User: The target is a thioredoxin, a small redox protein, from a Clostridiales bacterium.
Its sequence: MLKHLEREDNLGEIKKGKKVLVDYFATWCMPCKMLSPILEEVAEADKEVTIVKVDIDEFEQEAVMAGIRSVPTLVYYKDGKEAKRVSGVHTKEEILEIINKY
The starting design, a 94-residue minibinder: GEEELRREARRVVKELNERLSRYLQKGGELTEEEFDEAHREVLEFLREKGLSVDKVEVLYRRMKERIKEKGGPYEPFFQYVLIVKILIREEILQ

Backbone model:
Amino acid sequence: MLKHLEREDNLGEIKKGKKVLVDYFATWCMPCKMLSPILEEVAEADKEVTIVKVDIDEFEQEAVMAGIRSVPTLVYYKDGKEAKRVSGVHTKEEILEIINKY
Amino acid sequence: GEEELRREARRVVKELNERLSRYLQKGGELTEEEFDEAHREVLEFLREKGLSVDKVEVLYRRMKERIKEKGGPYEPFFQYVLIVKILIREEILQ
């Protein structure tokens, strides 16, 4: 499943899921626009992962607390623990490798 | 009410983001001079909105000190912009 974080959501609780990939992005970020359709493909290929897109201009505090220093940044959480983070555009295969290996 | 203040804070932050987007889009090509220029635009923006500049001046000096540690101005600038937006929201919502 892939969703955008909303104000009603609790990102901290979402991160506790079994298999969670968080995409920190911004609407002014061209590489973020390139990554977006790739994440849709990842969500189709892996039905167990929850992908949450976080707009850093709506959720600045969450981005700061996560230590985000650039966009896009993908952070993978397995069983509630951060397992891997990468920045920049990645291929579907690279992302699938991350969420299936860690 | 509180919800109207949240909408106002969101509008102000969005307007600032639009003014700064050209700097944020430079990524690793951002120069320290461009960081300094963007900071001056932030100060002008805050004064236009009747918002405090004191905490942003302290933040700016702190982020400038981190430029060598981070290998360039972009990551300090990125963090600077995020924290400026947090400070704006806090002031409007207080």
What is the site like?

Model: The target offers a helical stretch with E60, Q61, A63 and V64, alongside loops carrying R7, W28, I56 to E58 and G67 to V71. It mixes nonpolar surface with acidic and basic side chains, and the binder faces it mainly with helices 1 and 4. All structures and binding outcomes here are computed, not measured.

User: What does R10->Q/L24->A do to the binder?

Model: Computed binding goes down. In helix 1, R10 forms a salt bridge with the target's E58, which neutral glutamine only grazes. Alanine at 24 still meets the target's W28, but binder N17 loses its hydrogen bond to the target's D57. Either substitution could be responsible, and neither is kept.

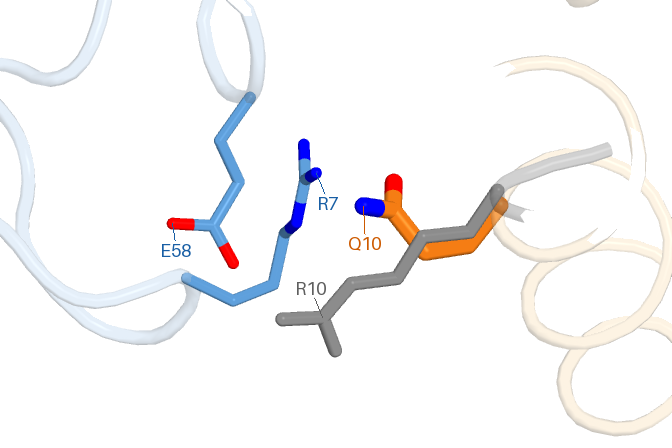
R10->Q is shown near the target's R7 and E58, with the old side chain gray, the new one orange and target residues blue. These views use one predicted model apiece and draw its polar contacts as dashes; the discussion ignores those that don't recur across predictions.

User: And L24->V alone?

Model: It is predicted to weaken binding greatly. Valine lies against the target's W28 just as leucine does, so the contacts don't explain the drop. Its branching next to the backbone may suit the helix poorly, which would fit the milder loss in the alanine design.

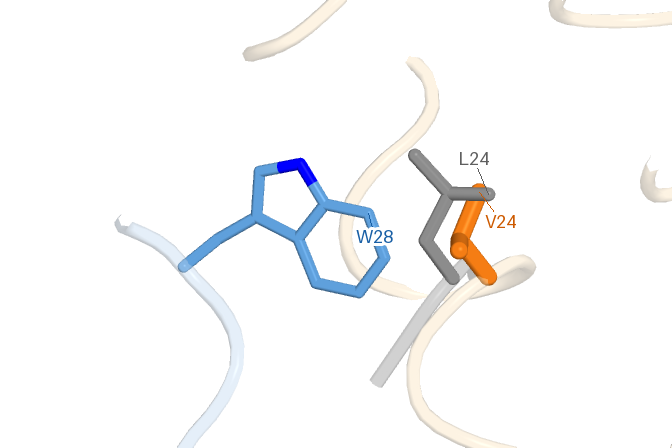
L24->V is shown beside the target's W28.

User: What about I86->V, in helix 4?

Model: Computed binding goes up. Isoleucine touches the target's E60, Q61 and V64, while valine gives up V64. In exchange, binder L82 reaches the target's A63 and binder I83 reaches V64, suggesting that the smaller side chain lets the helices settle together. This becomes the best design so far.

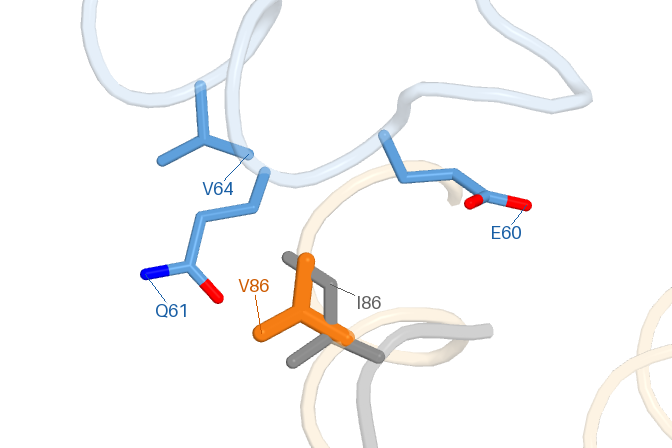
I86->V is shown with the target's E60, Q61 and V64.

User: How does R10->K compare with that design?

Model: Computed binding is essentially unchanged. Lysine preserves the salt bridge with the target's E58, so either positive side chain seems to serve. R10 stays.

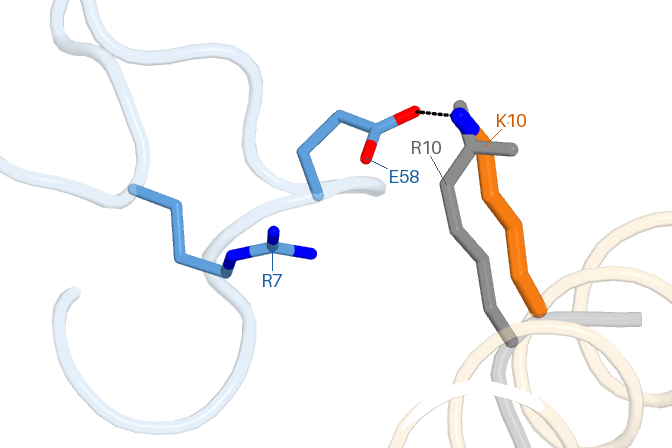
R10->K is shown near the target's R7 and E58.

User: What happens with Q25->E/L59->A/K85->A/V86->L?

Model: Computed binding goes down sharply, and the set is dropped. In helix 1, Q25 hydrogen-bonds to the backbone of the target's W28, whereas glutamate hardly meets that residue. Alanine at 85 removes a salt bridge with the target's D57. Leucine at 86 still touches E60 and Q61, but binder I83 loses V64. Position 59, in helix 3, has no lasting target contact either way. The blame can't be assigned to any one substitution.

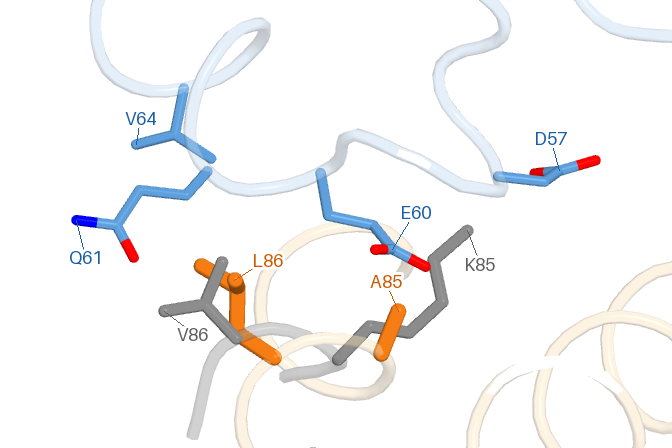
V86->L and K85->A are shown with the target's D57, E60, Q61 and V64.

User: And V13->I/G72->K?

Model: This pair is predicted to strengthen binding. V13, in helix 1, only brushes the target's E60, while the longer isoleucine rests against D57. Binder E3 also gains a salt bridge with the target's R7. Loop position 72 makes no regular target contact before or after. A snugger helix 1 is a plausible cause, though the substitutions aren't separated. Both join the best design so far.

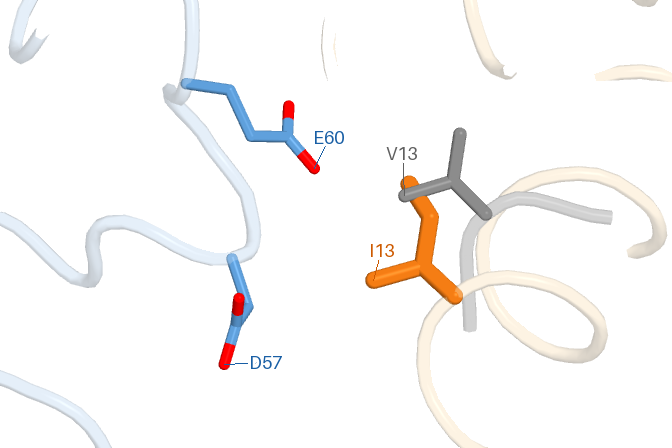
V13->I is shown with the target's D57 and E60.

User: What does N17->H do, further along helix 1?

Model: Computed binding goes down a long way. Asparagine touches the target's W28 and hydrogen-bonds to D57. Histidine stays against W28 and moves its hydrogen bond there. Binder I13 and R89 also lose their contacts with D57, and R10 sits less closely against E58. The bulkier ring probably disturbs the arrangement around D57, so N17 stays.

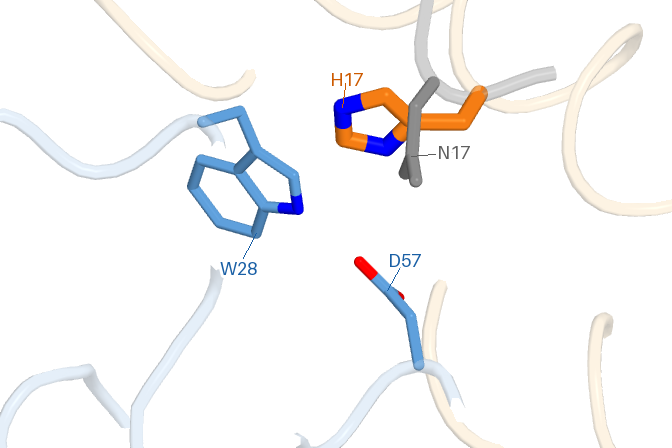
N17->H is shown with the target's W28 and D57.

User: How does F78->L fare?

Model: The prediction is much weaker binding. F78, in helix 4, nestles among the target's W28, I56, I68, R69, S70 and V71. Leucine loses I56, I68 and V71, all nonpolar, and the salt bridge from binder E3 to the target's R7 goes too. Leucine is hydrophobic but apparently can't fill this space as the ring does. F78 remains.

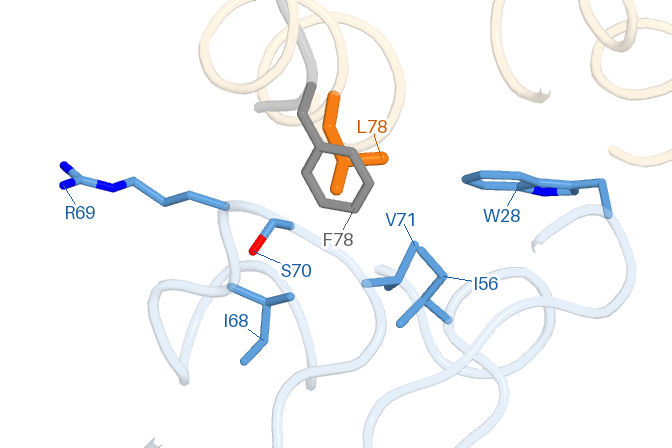
F78->L is shown among the target's W28, I56, I68, R69, S70 and V71.

User: What about K26->A/L59->I/I67->V/E90->K?

Model: Computed binding goes up, making this the best design so far. Binder positions 26, 59 and 67 have no persistent target contact in either form. E90, in helix 4, skims the target's Q61, and lysine there has no regular partner. Neighboring R89 does gain contact with the target's E58. The contacts explain little, although a more positive binder might suit this acidic patch.

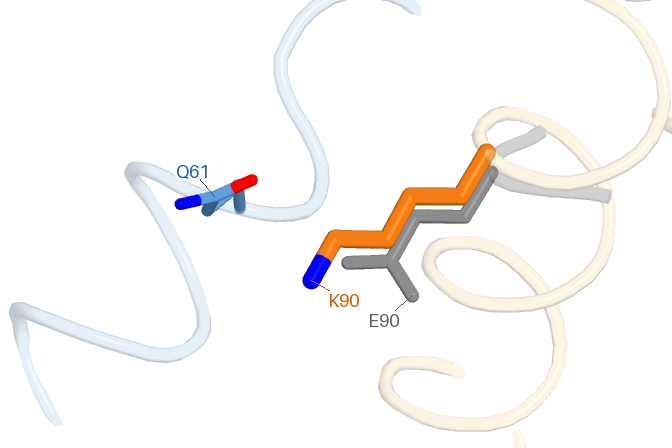
E90->K is shown near the target's Q61.

User: And K70->E, in helix 3?

Model: Computed binding holds about level. Lysine sits near the target's R69, positive beside positive, and glutamate turns that into a salt bridge. The contacts don't explain why this brings no gain, though exposed charge pairs often add little because water competes for them. K70 stays.

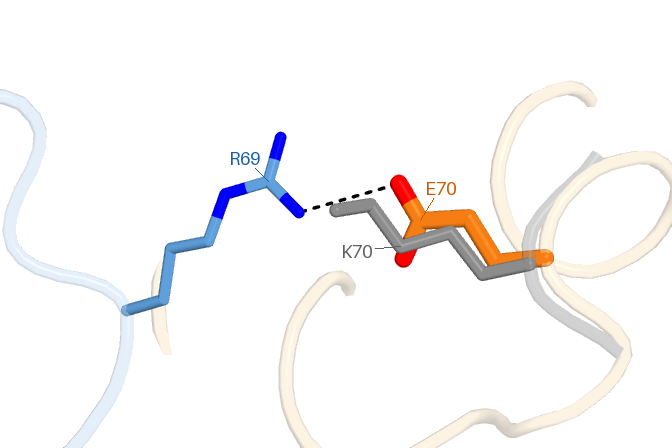
K70->E is shown beside the target's R69.

User: What comes of R6->Q/F78->N/K85->L/V86->K?

Model: Computed binding goes down steeply, and the binder can't be placed reliably. In the best design so far, R6 lies against the target's R7, F78 fills the nonpolar pocket, K85 pairs with D57, and V86 touches E60 and Q61. Small, polar asparagine looks ill-suited to that pocket, but its effect isn't isolated. None of these is kept.

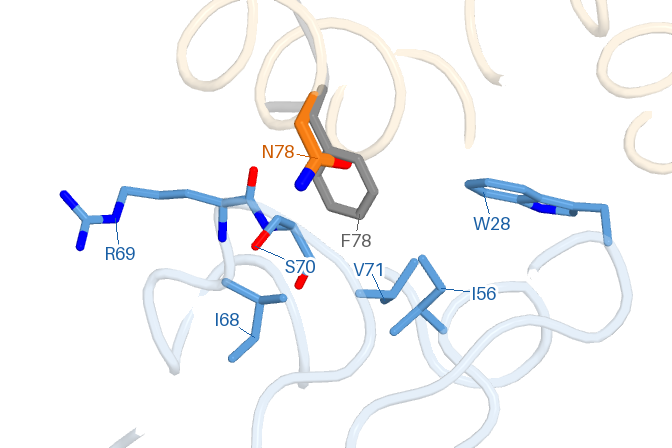
F78->N is shown with the variant overlaid on the earlier design's pose, among the target's W28, I56, I68, R69, S70 and V71.

User: How about I13->V/F78->I?

Model: These are predicted to weaken binding considerably. Valine at 13 leaves the target's D57 and again just brushes E60. Isoleucine at 78 reaches only W28 and R69, while binder N17 loses W28 and L82 loses V64. This echoes leucine's poor fit at 78, though the reversal at 13 may contribute. Both are discarded.

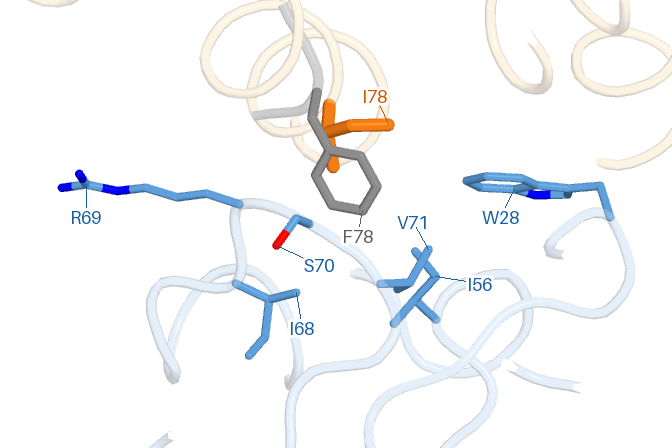
F78->I is shown among the target's W28, I56, I68, R69, S70 and V71.

User: What does R6->Y/K70->I/E75->D/Q79->N do?

Model: Computed binding goes down heavily, so the set is left behind. In helix 4, E75 forms a salt bridge with the target's R69, and Q79 lies against the same arginine. Their replacements, each a carbon shorter, no longer hold it, and binder F78 loses W28. Tyrosine at 6 still touches the target's R7, while isoleucine at 70 has no partner. Removing like charges at 6 and 70 evidently isn't enough, and lost reach toward R69 may be the problem.

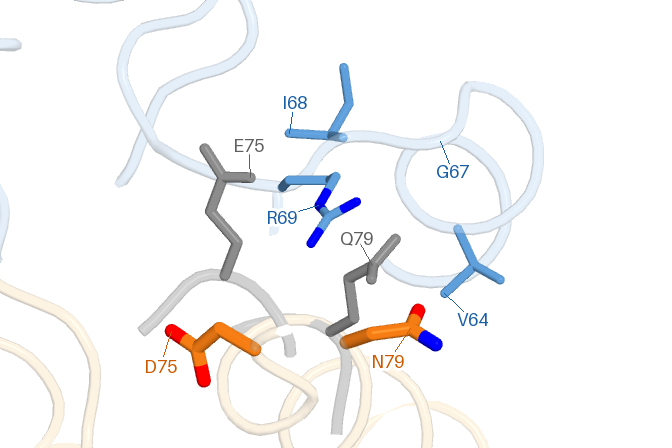
Q79->N and E75->D are shown with the target's V64, G67, I68 and R69.

User: And F78->K/L82->I?

Model: Predicted binding is far weaker, with no dependable placement of the binder. Lysine brings a charge to F78's largely nonpolar pocket. Isoleucine reshapes position 82, where leucine fits against the target's I56, E60, A63 and V64. Burying a charge is a likely cost, but either substitution could matter, and neither is adopted.

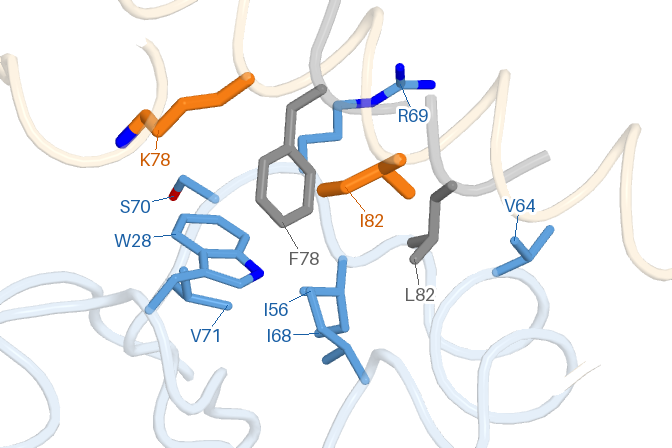
L82->I and F78->K are shown with the target's W28, I56, V64, I68, R69, S70 and V71.

User: What about I13->L/L82->F?

Model: Computed binding goes down markedly, and the complex is again too uncertain to show new contacts. Leucine changes the shape that rests on the target's D57, while phenylalanine may crowd the space near I56, A63 and V64. Staying hydrophobic isn't sufficient for this pair, so I13 and L82 remain.

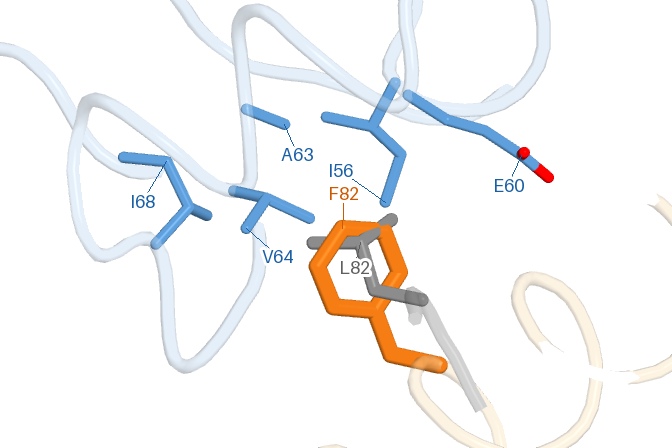
L82->F is shown with the target's I56, E60, A63, V64 and I68.

User: How does R6->E/R7->E/E69->R/L82->R fare?

Model: It is predicted to weaken binding severely and yields no trustworthy arrangement. The binder's own R7 and E69 have no regular target contact to lose. Glutamate at 6 could in principle complement the target's R7, but arginine at 82 puts a long, charged side chain on mostly nonpolar surface. That is a plausible cause, though unproven, and nothing carries forward.

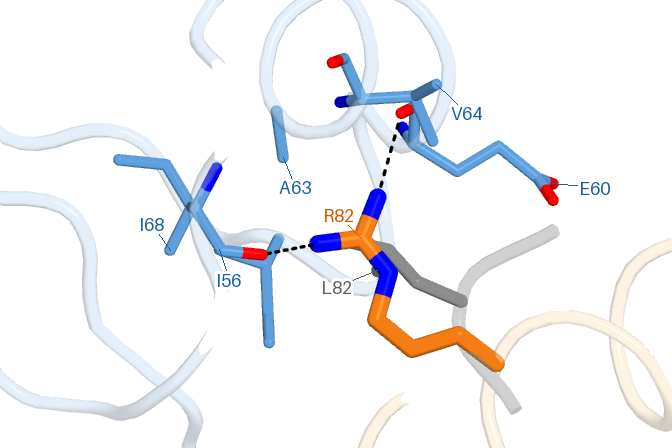
L82->R is shown with the target's I56, E60, A63, V64 and I68.

User: And R6->E/Q79->L/L82->R/K85->A?

Model: Computed binding goes down by a wide margin. Arginine at 82 keeps the target's I56 and forms a salt bridge with D57, which alanine at 85 gives up, but it leaves E60, A63 and V64. Leucine at 79 shifts from R69 to V64. Glutamate at 6 touches the target's R7 without a salt bridge, and binder E3 loses its own. The new charge pair apparently can't offset these losses, and the set is dropped.

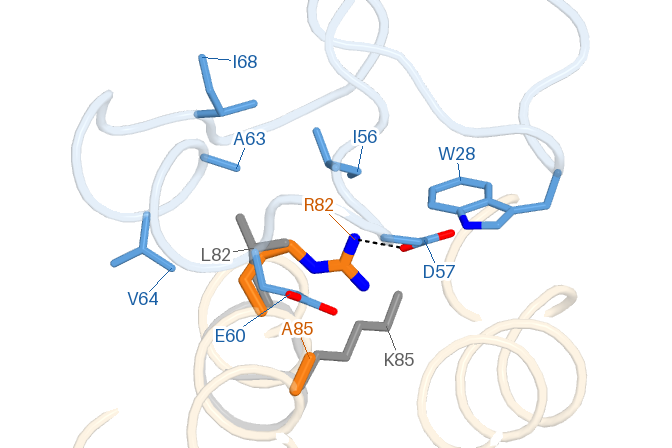
L82->R and K85->A are shown with the target's W28, I56, D57, E60, A63, V64 and I68.

User: What does E75->L do?

Model: Computed binding goes down. Glutamate lies along the target's R69 and pairs with its charge, whereas leucine makes no lasting target contact. Binder L82 also loses E60. Together with the aspartate design, this suggests that position 75 needs both charge and reach. E75 stays.

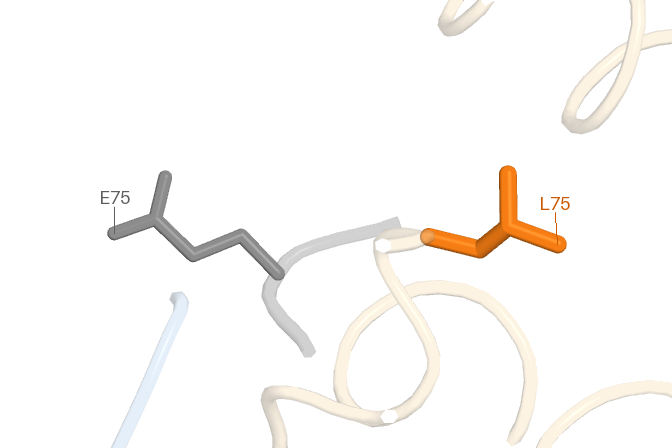
E75->L is shown with the old binder overlaid on the new pose and no target residue near enough to draw.

User: Which design is best overall?

Model: The one carrying V13->I/K26->A/L59->I/I67->V/G72->K/I86->V/E90->K. It is predicted to bind far more strongly than the start, with a confidently modelled interface.
Its sequence: GEEELRREARRVIKELNERLSRYLQAGGELTEEEFDEAHREVLEFLREKGLSVDKVEVIYRRMKERVKEKGKPYEPFFQYVLIVKVLIRKEILQ

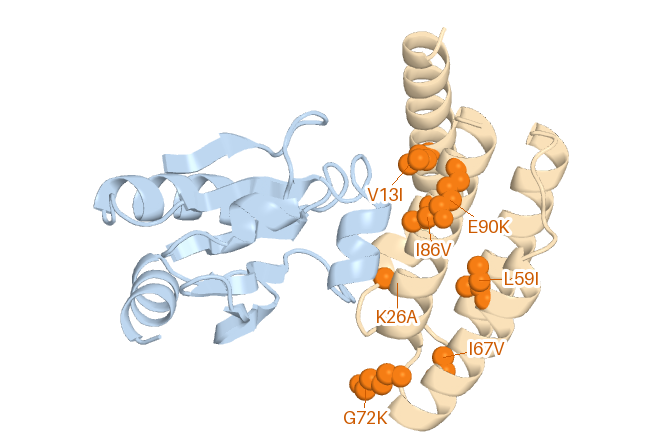
The whole final complex is shown with the target pale blue, the binder pale orange and side chains that differ from the start as orange spheres.

User: What does this target want from a binder?

Model: The predictions favor a nonpolar center on helix 4: an aromatic F78 among the target's W28, I56, I68 and V71, and L82 against I56, A63 and V64, although 82 only ever changes alongside other positions. Compact valine is preferred at 86, with I83 reaching the target's V64.

Around that center, they favor polar side chains of the right length. Binder N17 and K85 meet the target's D57, R89 meets E60, arginine or lysine at 10 pairs with E58, and E75 and Q79 meet R69. On helix 1, the best design also has I13 against D57 and L24 against W28.

The predictions argue against smaller or charged residues at 78, histidine at 17, valine at 24 and leucine at 75, and more tentatively against bulk or charge at 82. An extra salt bridge, as at 70, need not raise predicted binding, so the fit of the center and its existing polar partners comes first.